Biochemist: A lone arginine sits among the acidic, polar and hydrophobic side chains of this site. It belongs to our target, a phage replisome organiser N-terminal domain-containing protein from Veillonella, and the binder is a nanobody.

The target sequence is: MSVLCEDDVIREQAVEKCNQLTQAGEKCNFTIIHNQMRKAKGLPPIYDDNVIDDTKEKELTKDDKQAYFWWKFKHDFFDDIGIKRLSKLTNGDTLILLYVKLINLSLKRNGYICYEGTGIDLIEELSLHLDRDIEECRELIEKSEKYNLVTLTDNNETIYINSFNTYTGVDDAKTRMRNSRERNKQQKAF

The starting nanobody is: QVQLQESGGGLVQAGGSLRLSCTTSGRTLSLYPLSWFRQAPGEEREFVGAIISSGGKTYYADSVKGRFTISRDNAKNTFYLQMNSLKTEDTAVYYCAASLSSKSMYEAGGSAYWGQGTQVTVSS

Predicted starting complex, target first:
């Protein structure tokens, strides 16, 4: 199991601790608490202790705590050059369907798909999740990375969906806030 | 299209050390389990050890455990076998291989791609 995927349980515990402190009117430094809990499990810290500024308090943002249950299938999904490149492969329609399943898998971890240890490696585990041959899953990940749809990290034990913020609407929220600020300026202008 | 190339073989005295390298060309094998096998003349090919695609877990035959170390560098498409405390019975042609799955990485018949082999000779 990758260090990041073992971290899912620890991260949830750290979030819960910060929520408890916040409800009690105390501030929490999520990074410090998270690293302390990792140390208690015998794991290396995610952040170097020398870089952590423990004089600053960091409250959890919505993005730090959020799990998604759905995503926006926008009208321009197939205009993405990476999707177009997948579609040109011999099994492109299948690979696009499997990529959509990868998006679904990433929702519970904010765009990440982690090796959880149910197979010997990530690709074998995906074969089980996607109900596909190991070679198809390997091709899916290789082509998706090549076409910049995903990024592999943690020695190929973690997949990030590069357009996750687009699919979940985080980018749209930033645009709506900018537009609201512009409307407020116009209303104040006489 | 995929070619594996071993290097680093040679003659070494018993008790010595040797490091084998395996490089790939044409296609990266970063998502494959990788294995080392060896074959002495007149004998069947023997599993030596394997490493999963992430590099986080390694497996060794009992005969080499504690003496051999396997590692991989996916950025360089390179796979290594560090052999320490070599014995005369380690003399063999060593092969790197890419396995189709983790279940098949222990058996020669489960490998998709093979190198041509490199000779390791351990003298007493």
């Amino acid at each position: 199991m990758s260090v990041l995927c073992e971290d899912d349980v620890i991260r949830e515990q750290a979030v819960e601790k910060c929520n408890q402190l916040t409800q009690a009117g105390e501030k929490c430094n999520f990074t410090i608490i998270h690293n302390q809990m990792r140390k208690a499990k015998g794991l290396p810290p995610i952040y170097d202790d020398n870089v952590i500024d423990d004089t600053k308090e960091k409250e959890l943002t919505k993005d730090d705590k959020q799990a998604y249950f759905w995503w926006k299938f926008k009208h321009d999904f197939f205009d993405d050059i990476g999707i177009k490149r997948l579609s040109k492969l011999t099994n492109g329609d299948t690979l696009i369907l499997l990529y959509v399943k990868l998006i679904n898998l990433s929702l519970k971890r904010n765009g990440y798909i982690c090796y959880e240890g149910t197979g010997i490696d990530l690709i074998e585990e995906l074969s089980l999740h996607l109900d596909r041959d190991i070679e198809e899953c390997r091709e899916l990940i290789e082509k998706s990375e090549k076409y910049n749809l995903v990024t592999l990290t943690d020695n190929n034990e973690t997949i990030y969906i590069n357009s996750f913020n687009t699919y979940t609407g985080v980018d749209d929220a930033k645009t709506r806030m900018r537009n609201s600020r512009e409307r407020n300026k116009q209303q104040k202008a006489f | 299209q995929v070619q594996l190339q071993e290097s680093g073989g040679g003659l070494v005295q018993a008790g010595g050390s040797l490091r084998l390298s395996c490089t790939t060309s044409g296609r990266t094998l970063s998502l494959y389990p990788l294995s080392w096998f060896r074959q002495a003349p007149g004998e069947e090919r023997e599993f030596v050890g394997a490493i999963i695609s992430s590099g986080g877990k390694t497996y060794y035959a009992d005969s080499v455990k504690g003496r051999f170390t396997i590692s991989r560098d996916n950025a360089k498409n390179t796979f290594y076998l560090q052999m320490n405390s070599l014995k005369t019975e380690d003399t063999a042609v060593y092969y790197c291989a890419a396995s189709l799955s983790s279940k098949s990485m222990y058996e020669a018949g489960g490998s998709a791609y093979w190198g041509q082999g490199t000779q390791v000779t351990v003298s007493s």

Where does the binder sit?

Structural biologist: Every structure and binding effect here is computed, not measured. Numbering runs sequentially along each chain, with no antibody scheme. The arginine is the target's R138, which the binder's CDR1 and CDR3 loops both touch. CDR2 lies by the target's I120, N155 and E157.

Biochemist: Tag the Y32D mutant as better, worse or a tie.

Structural biologist: Far worse, by prediction. The binder's Y32, in CDR1, rests against the target's R138, and with aspartate there is no reliable binding pose. An acid beside an arginine sounds attractive, but it probably cannot replace the broad face of a ring. The starting sequence remains the working design.

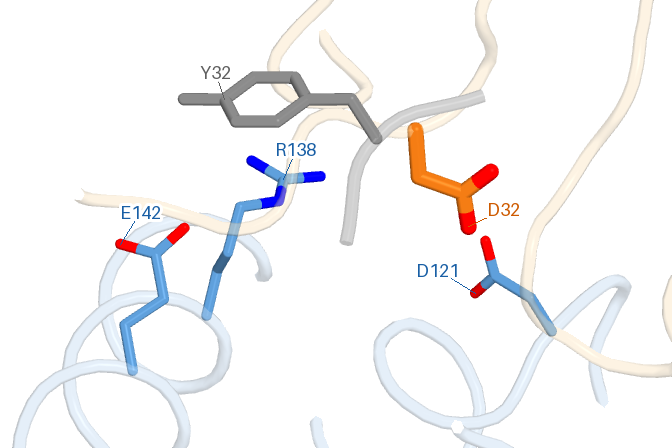
Y32D laid onto the earlier pose, with the old side chain gray, the new one orange, and target residues D121, R138 and E142 blue. Only one of the repeated predictions is pictured each time, with dashes for its possible hydrogen bonds; a bond that most other predictions lack is treated as absent in the text.

Biochemist: What is your best estimate for L31S: does it strengthen, weaken or preserve binding?

Structural biologist: It weakens predicted binding greatly. The binder's L31, also in CDR1, nestles among the target's I123, R138, I141, E142 and N156, and its backbone hydrogen-bonds to R138. The mutant cannot be placed with confidence. Small, polar serine presumably leaves that partly hydrophobic pocket unfilled, so leucine stays.

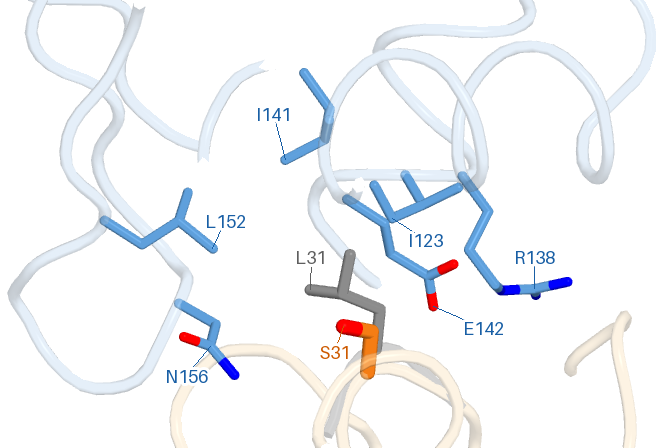
L31S laid onto the earlier pose, among target residues I123, R138, I141, E142, L152 and N156.

Biochemist: Imagine a binder that differs from the working design only by S101D. How does its affinity compare?

Structural biologist: It is predicted to be higher. In CDR3, S101 only grazes the target's I134, whereas aspartate packs against it. The extra reach may help, though an acid against a hydrophobic side chain is hardly a full explanation. S101D joins the working design.

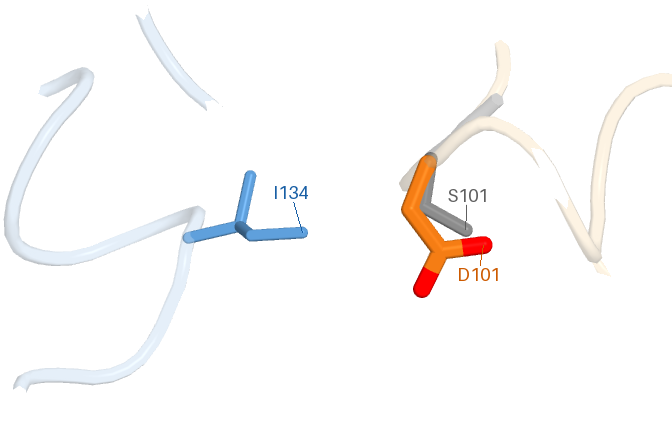
S101D beside target residue I134.

Biochemist: L100I and K103R together: better, worse or a tie?

Structural biologist: Better, as modelled. Both are in CDR3. Isoleucine keeps the backbone hydrogen bond that leucine makes to the target's R138 and adds packing against E135. Neither lysine nor arginine at binder position 103 holds a steady contact here.

CDR2 shifts too. Its S54 leaves the target's E157 and hydrogen-bonds to the backbones of L122 and N156, while its G55 gains a backbone-to-backbone bond with the target's N155. The binder's L31 loses its contact with target N156. The branched isoleucine may fit the helix better, but neither edit is tested alone, so neither gets the credit. Both are carried forward.

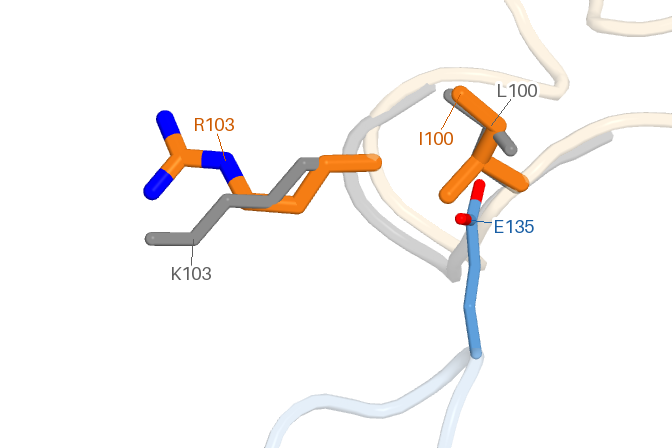
The L100I and K103R mutant, with target residue E135.

Biochemist: Would you expect S54D to strengthen, weaken or preserve binding?

Structural biologist: Weaken it, by this prediction. The binder's S54 lies against the target's D121 and bonds to the backbones of L122 and N156. Aspartate touches more of the target, but loses the N156 bond and brings its negative charge close to D121 and E157. Repulsion is a likely cause.

Elsewhere, the binder's S102 switches its hydrogen bonding from target E124 to D121, its R103 gains packing on target I120 and a salt bridge with E124, and its L31 loses target I123. The edit is dropped.

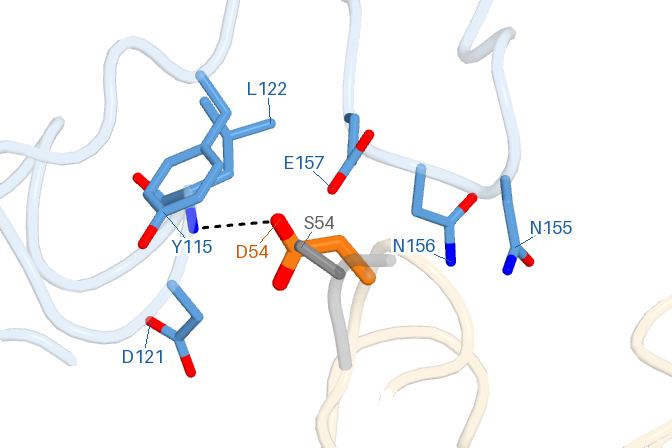
S54D with target residues Y115, D121, L122, N155, N156 and E157.

Biochemist: Suppose the only change is G55F. What happens to affinity?

Structural biologist: The computed affinity is far lower. The binder's G55 hydrogen-bonds through its backbone to the target's N155, and the phenylalanine mutant finds no convincing pose. Such a close backbone approach probably leaves little room for a ring. Glycine stays.

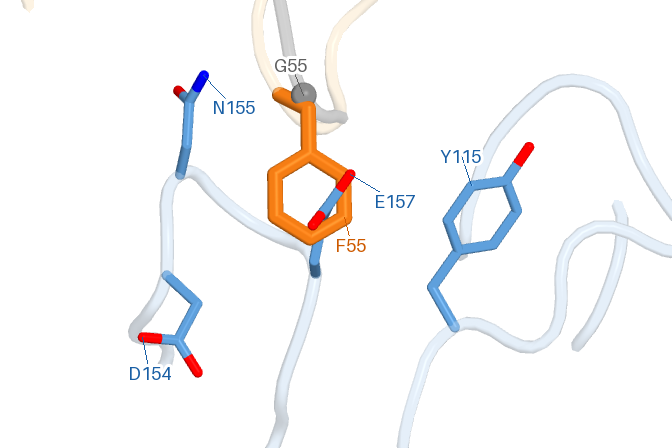
G55F laid onto the earlier pose, near target residues Y115, D154, N155 and E157.

Biochemist: How would you tag G55H?

Structural biologist: Far worse in the prediction. Histidine is more polar and can form hydrogen bonds, yet no dependable pose replaces glycine's pairing with the target's N155. Bulk may be the problem for both rings, or the loop may need a backbone shape that favors glycine. The working design is unchanged.

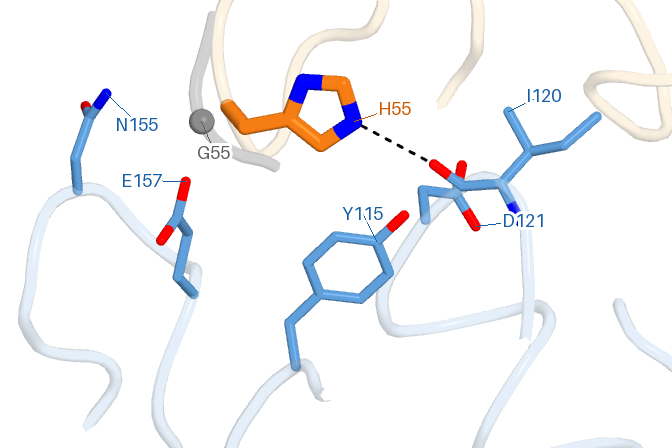
G55H with target residues Y115, I120, D121, N155 and E157.

Biochemist: Your estimate for S53R: stronger, weaker or preserved binding?

Structural biologist: Much weaker, as computed. In CDR2, S53 hydrogen-bonds to the target's D121 and, through its backbone, to N156. Arginine might seem suited to this acidic patch, but the mutant's placement becomes uncertain. I infer that a short hydroxyl fits where a long side chain cannot. Serine is kept.

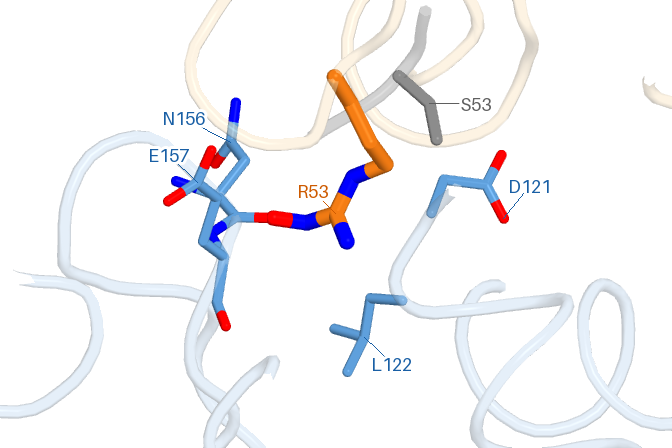
S53R with target residues D121, L122, N156 and E157.

Biochemist: Picture the working design with just Y32V. How does affinity compare?

Structural biologist: It is expected to be far lower. The binder gives up the ring that lies on the target's R138, and no trustworthy pose emerges. Valine is hydrophobic but short, which suggests that hydrophobicity alone is not enough here. Tyrosine stays.

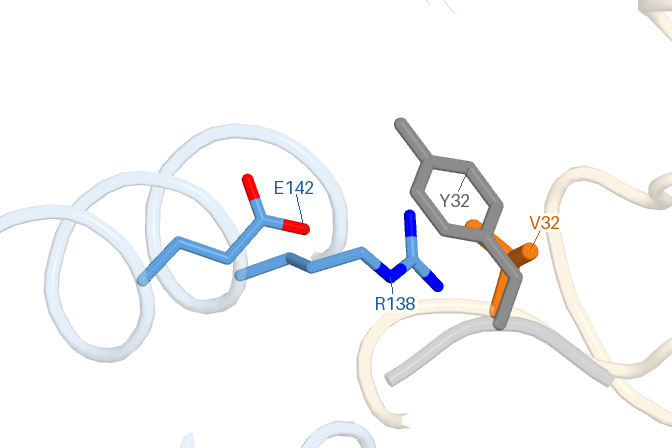
Y32V laid onto the earlier pose, beside target residues R138 and E142.

Biochemist: Better, worse or a tie for L31D with S102I?

Structural biologist: Far worse, by prediction. In the working design, L31 packs against the target's I123, R138, I141 and E142, while S102 in CDR3 hydrogen-bonds to target E124. The double mutant has no reliable placement. Aspartate would put charge into a partly hydrophobic pocket, and isoleucine removes a bonding hydroxyl. Either could be responsible, and neither is kept.

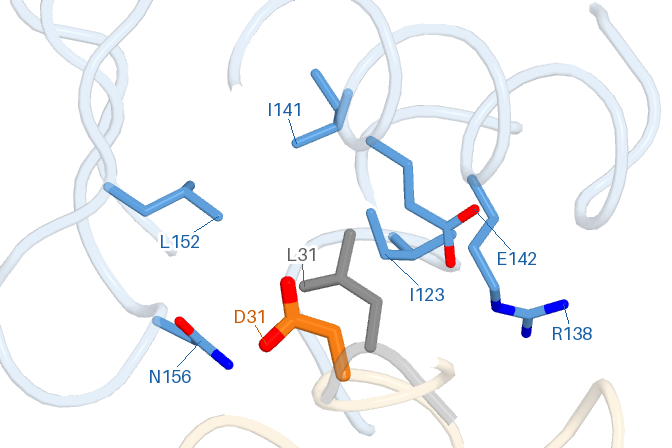
L31D laid onto the earlier pose, among target residues I123, R138, I141, E142, L152 and N156.

Biochemist: Do P33Y and Y59W together strengthen, weaken or preserve binding?

Structural biologist: They weaken modelled binding sharply. P33 in CDR1 only brushes the target's D121 and R138, and Y59 in CDR2 has no lasting contact in the working design. With both enlarged, the pose is uncertain. Crowding or the loss of proline's rigidity is plausible, but these contacts don't settle the cause. Both edits are dropped.

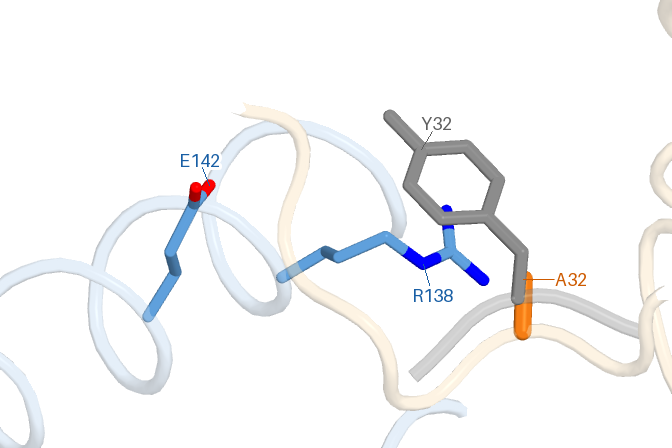
Y32A beside target residues R138 and E142.

Biochemist: One mutant belongs just before that pair, made from the same working design. With Y32A alone, how does affinity compare?

Structural biologist: It is predicted to be far lower. Alanine leaves only a methyl group where the binder's tyrosine covers the target's R138, and no convincing pose results. Like aspartate and valine, it suggests a need for a large, flat side chain. So the P33Y and Y59W pair starts from, and leaves, an unchanged working design.

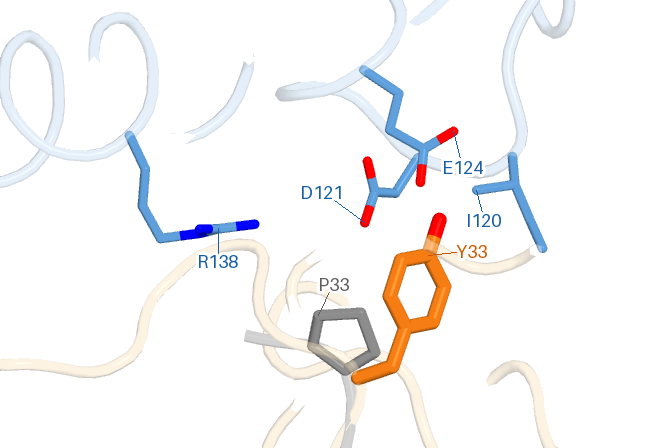
P33Y laid onto the earlier pose, near target residues I120, D121, E124 and R138.

Biochemist: Which tag goes on S54T?

Structural biologist: Far better, as predicted. Threonine keeps serine's hydrogen bond to the backbone of the target's L122. It gives up the N156 bond and the D121 contact, and packs against L122 and N156 instead. Its methyl group probably fills space without the charge that aspartate brings.

The binder's L31 also trades target I123 for N156, its S102 moves from target E124 to D121, and its R103 settles on target I120. Much of that rearrangement also accompanies S54D, so the local fit seems the likelier source of the gain. S54T enters the working design.

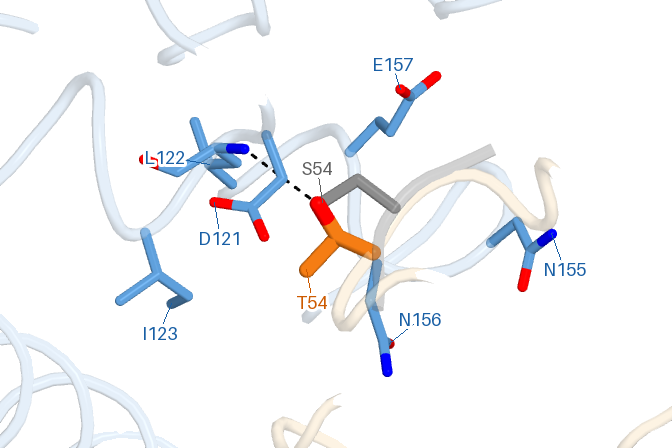
S54T with target residues D121, L122, I123, N155, N156 and E157.

Biochemist: What is your estimate for G56K with S99D?

Structural biologist: Predicted binding is much weaker. G56 in CDR2 only skims the target's N155, and S99 in CDR3 hardly meets target R138. The mutant has no dependable pose, although both new charges have possible partners nearby. Either edit might disturb its loop, but the contacts cannot say which. Neither is kept.

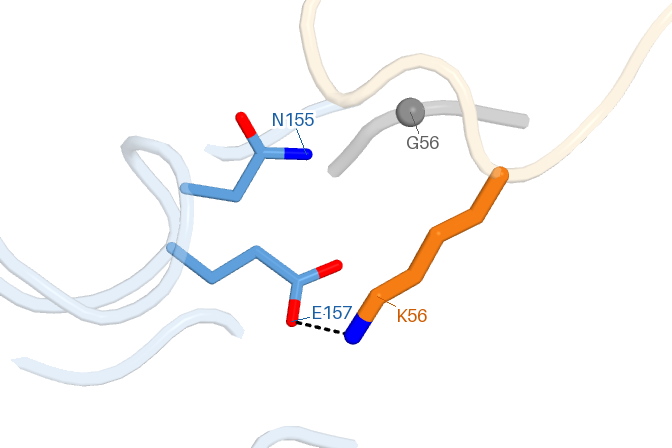
G56K beside target residues N155 and E157.

Biochemist: Imagine changing only Y32W. Where does affinity land?

Structural biologist: Roughly unchanged, as modelled. Tryptophan lies on the target's R138 as tyrosine does and adds a hydrogen bond to E142. The binder's S53 trades its bond to target D121 for a backbone bond to N156, its T54 moves from target N156 to Y115 and D121, and its D101 loses target I134. Gains and losses may cancel. Either ring seems to serve, and tyrosine stays.

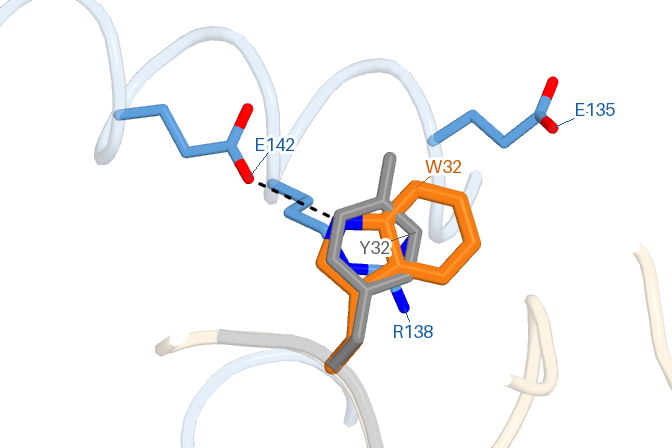
Y32W with target residues E135, R138 and E142.

Biochemist: And R103L: better, worse or a tie?

Structural biologist: Worse, by prediction. In the working design, R103 lies against the target's I120 and E124 and forms a salt bridge with E124. Leucine makes no steady contact, and the binder's S102 loses its bond to target D121. Reach and positive charge both appear useful, so arginine stays.

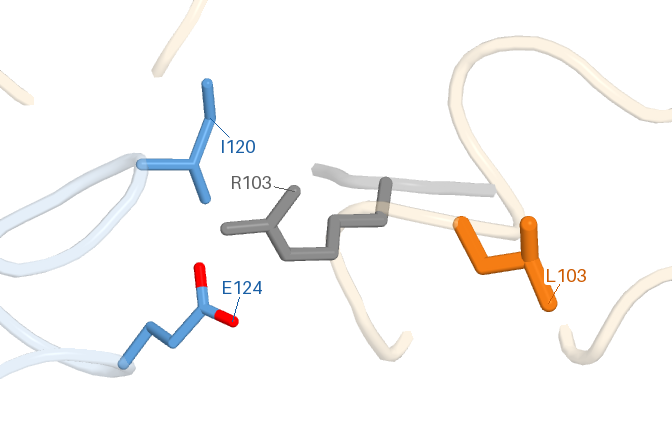
R103L beside target residues I120 and E124.

Biochemist: Which design comes out best overall?

Structural biologist: The one carrying S54T, L100I, S101D and K103R. It is predicted to bind far better than the start, with a confidently modelled interface.

Its sequence is: QVQLQESGGGLVQAGGSLRLSCTTSGRTLSLYPLSWFRQAPGEEREFVGAIISTGGKTYYADSVKGRFTISRDNAKNTFYLQMNSLKTEDTAVYYCAASIDSRSMYEAGGSAYWGQGTQVTVSS

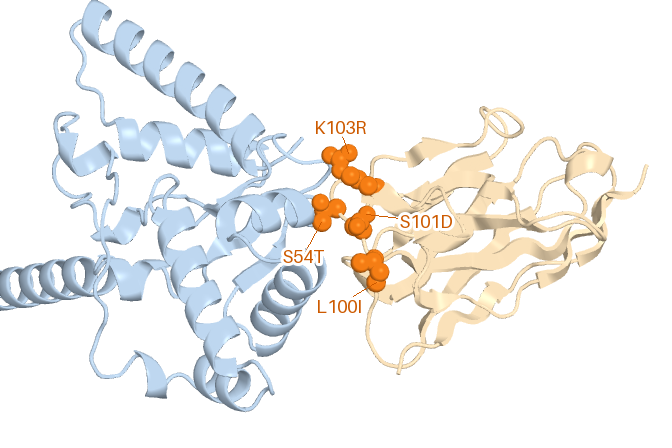
The final complex, with the target pale blue, the binder pale orange and the side chains that differ from the start as orange spheres.

Biochemist: So what does this target want from a binder?

Structural biologist: The predictions favor surrounding its R138 with a hydrophobic leucine at binder position 31, an aromatic ring at 32, and backbone hydrogen bonds from 31 and 100. Nearby, the binder's R27 forms a salt bridge with target E142, though no edit tests it.

In CDR2 they favor compact, neutral residues: serine at 53 for target D121, threonine at 54 for target L122 and N156, and glycine at 55 against target N155. In CDR3, I100 and D101 rest on the target's E135 and I134, S102 offers a hydroxyl to target D121, and a long, positive side chain at 103 reaches target E124.

They disfavor shrinking binder positions 31 or 32, adding bulk at 53 or 55, and placing an acid at 54. An opposite charge on the target is not reason enough to give up a side chain that already fits.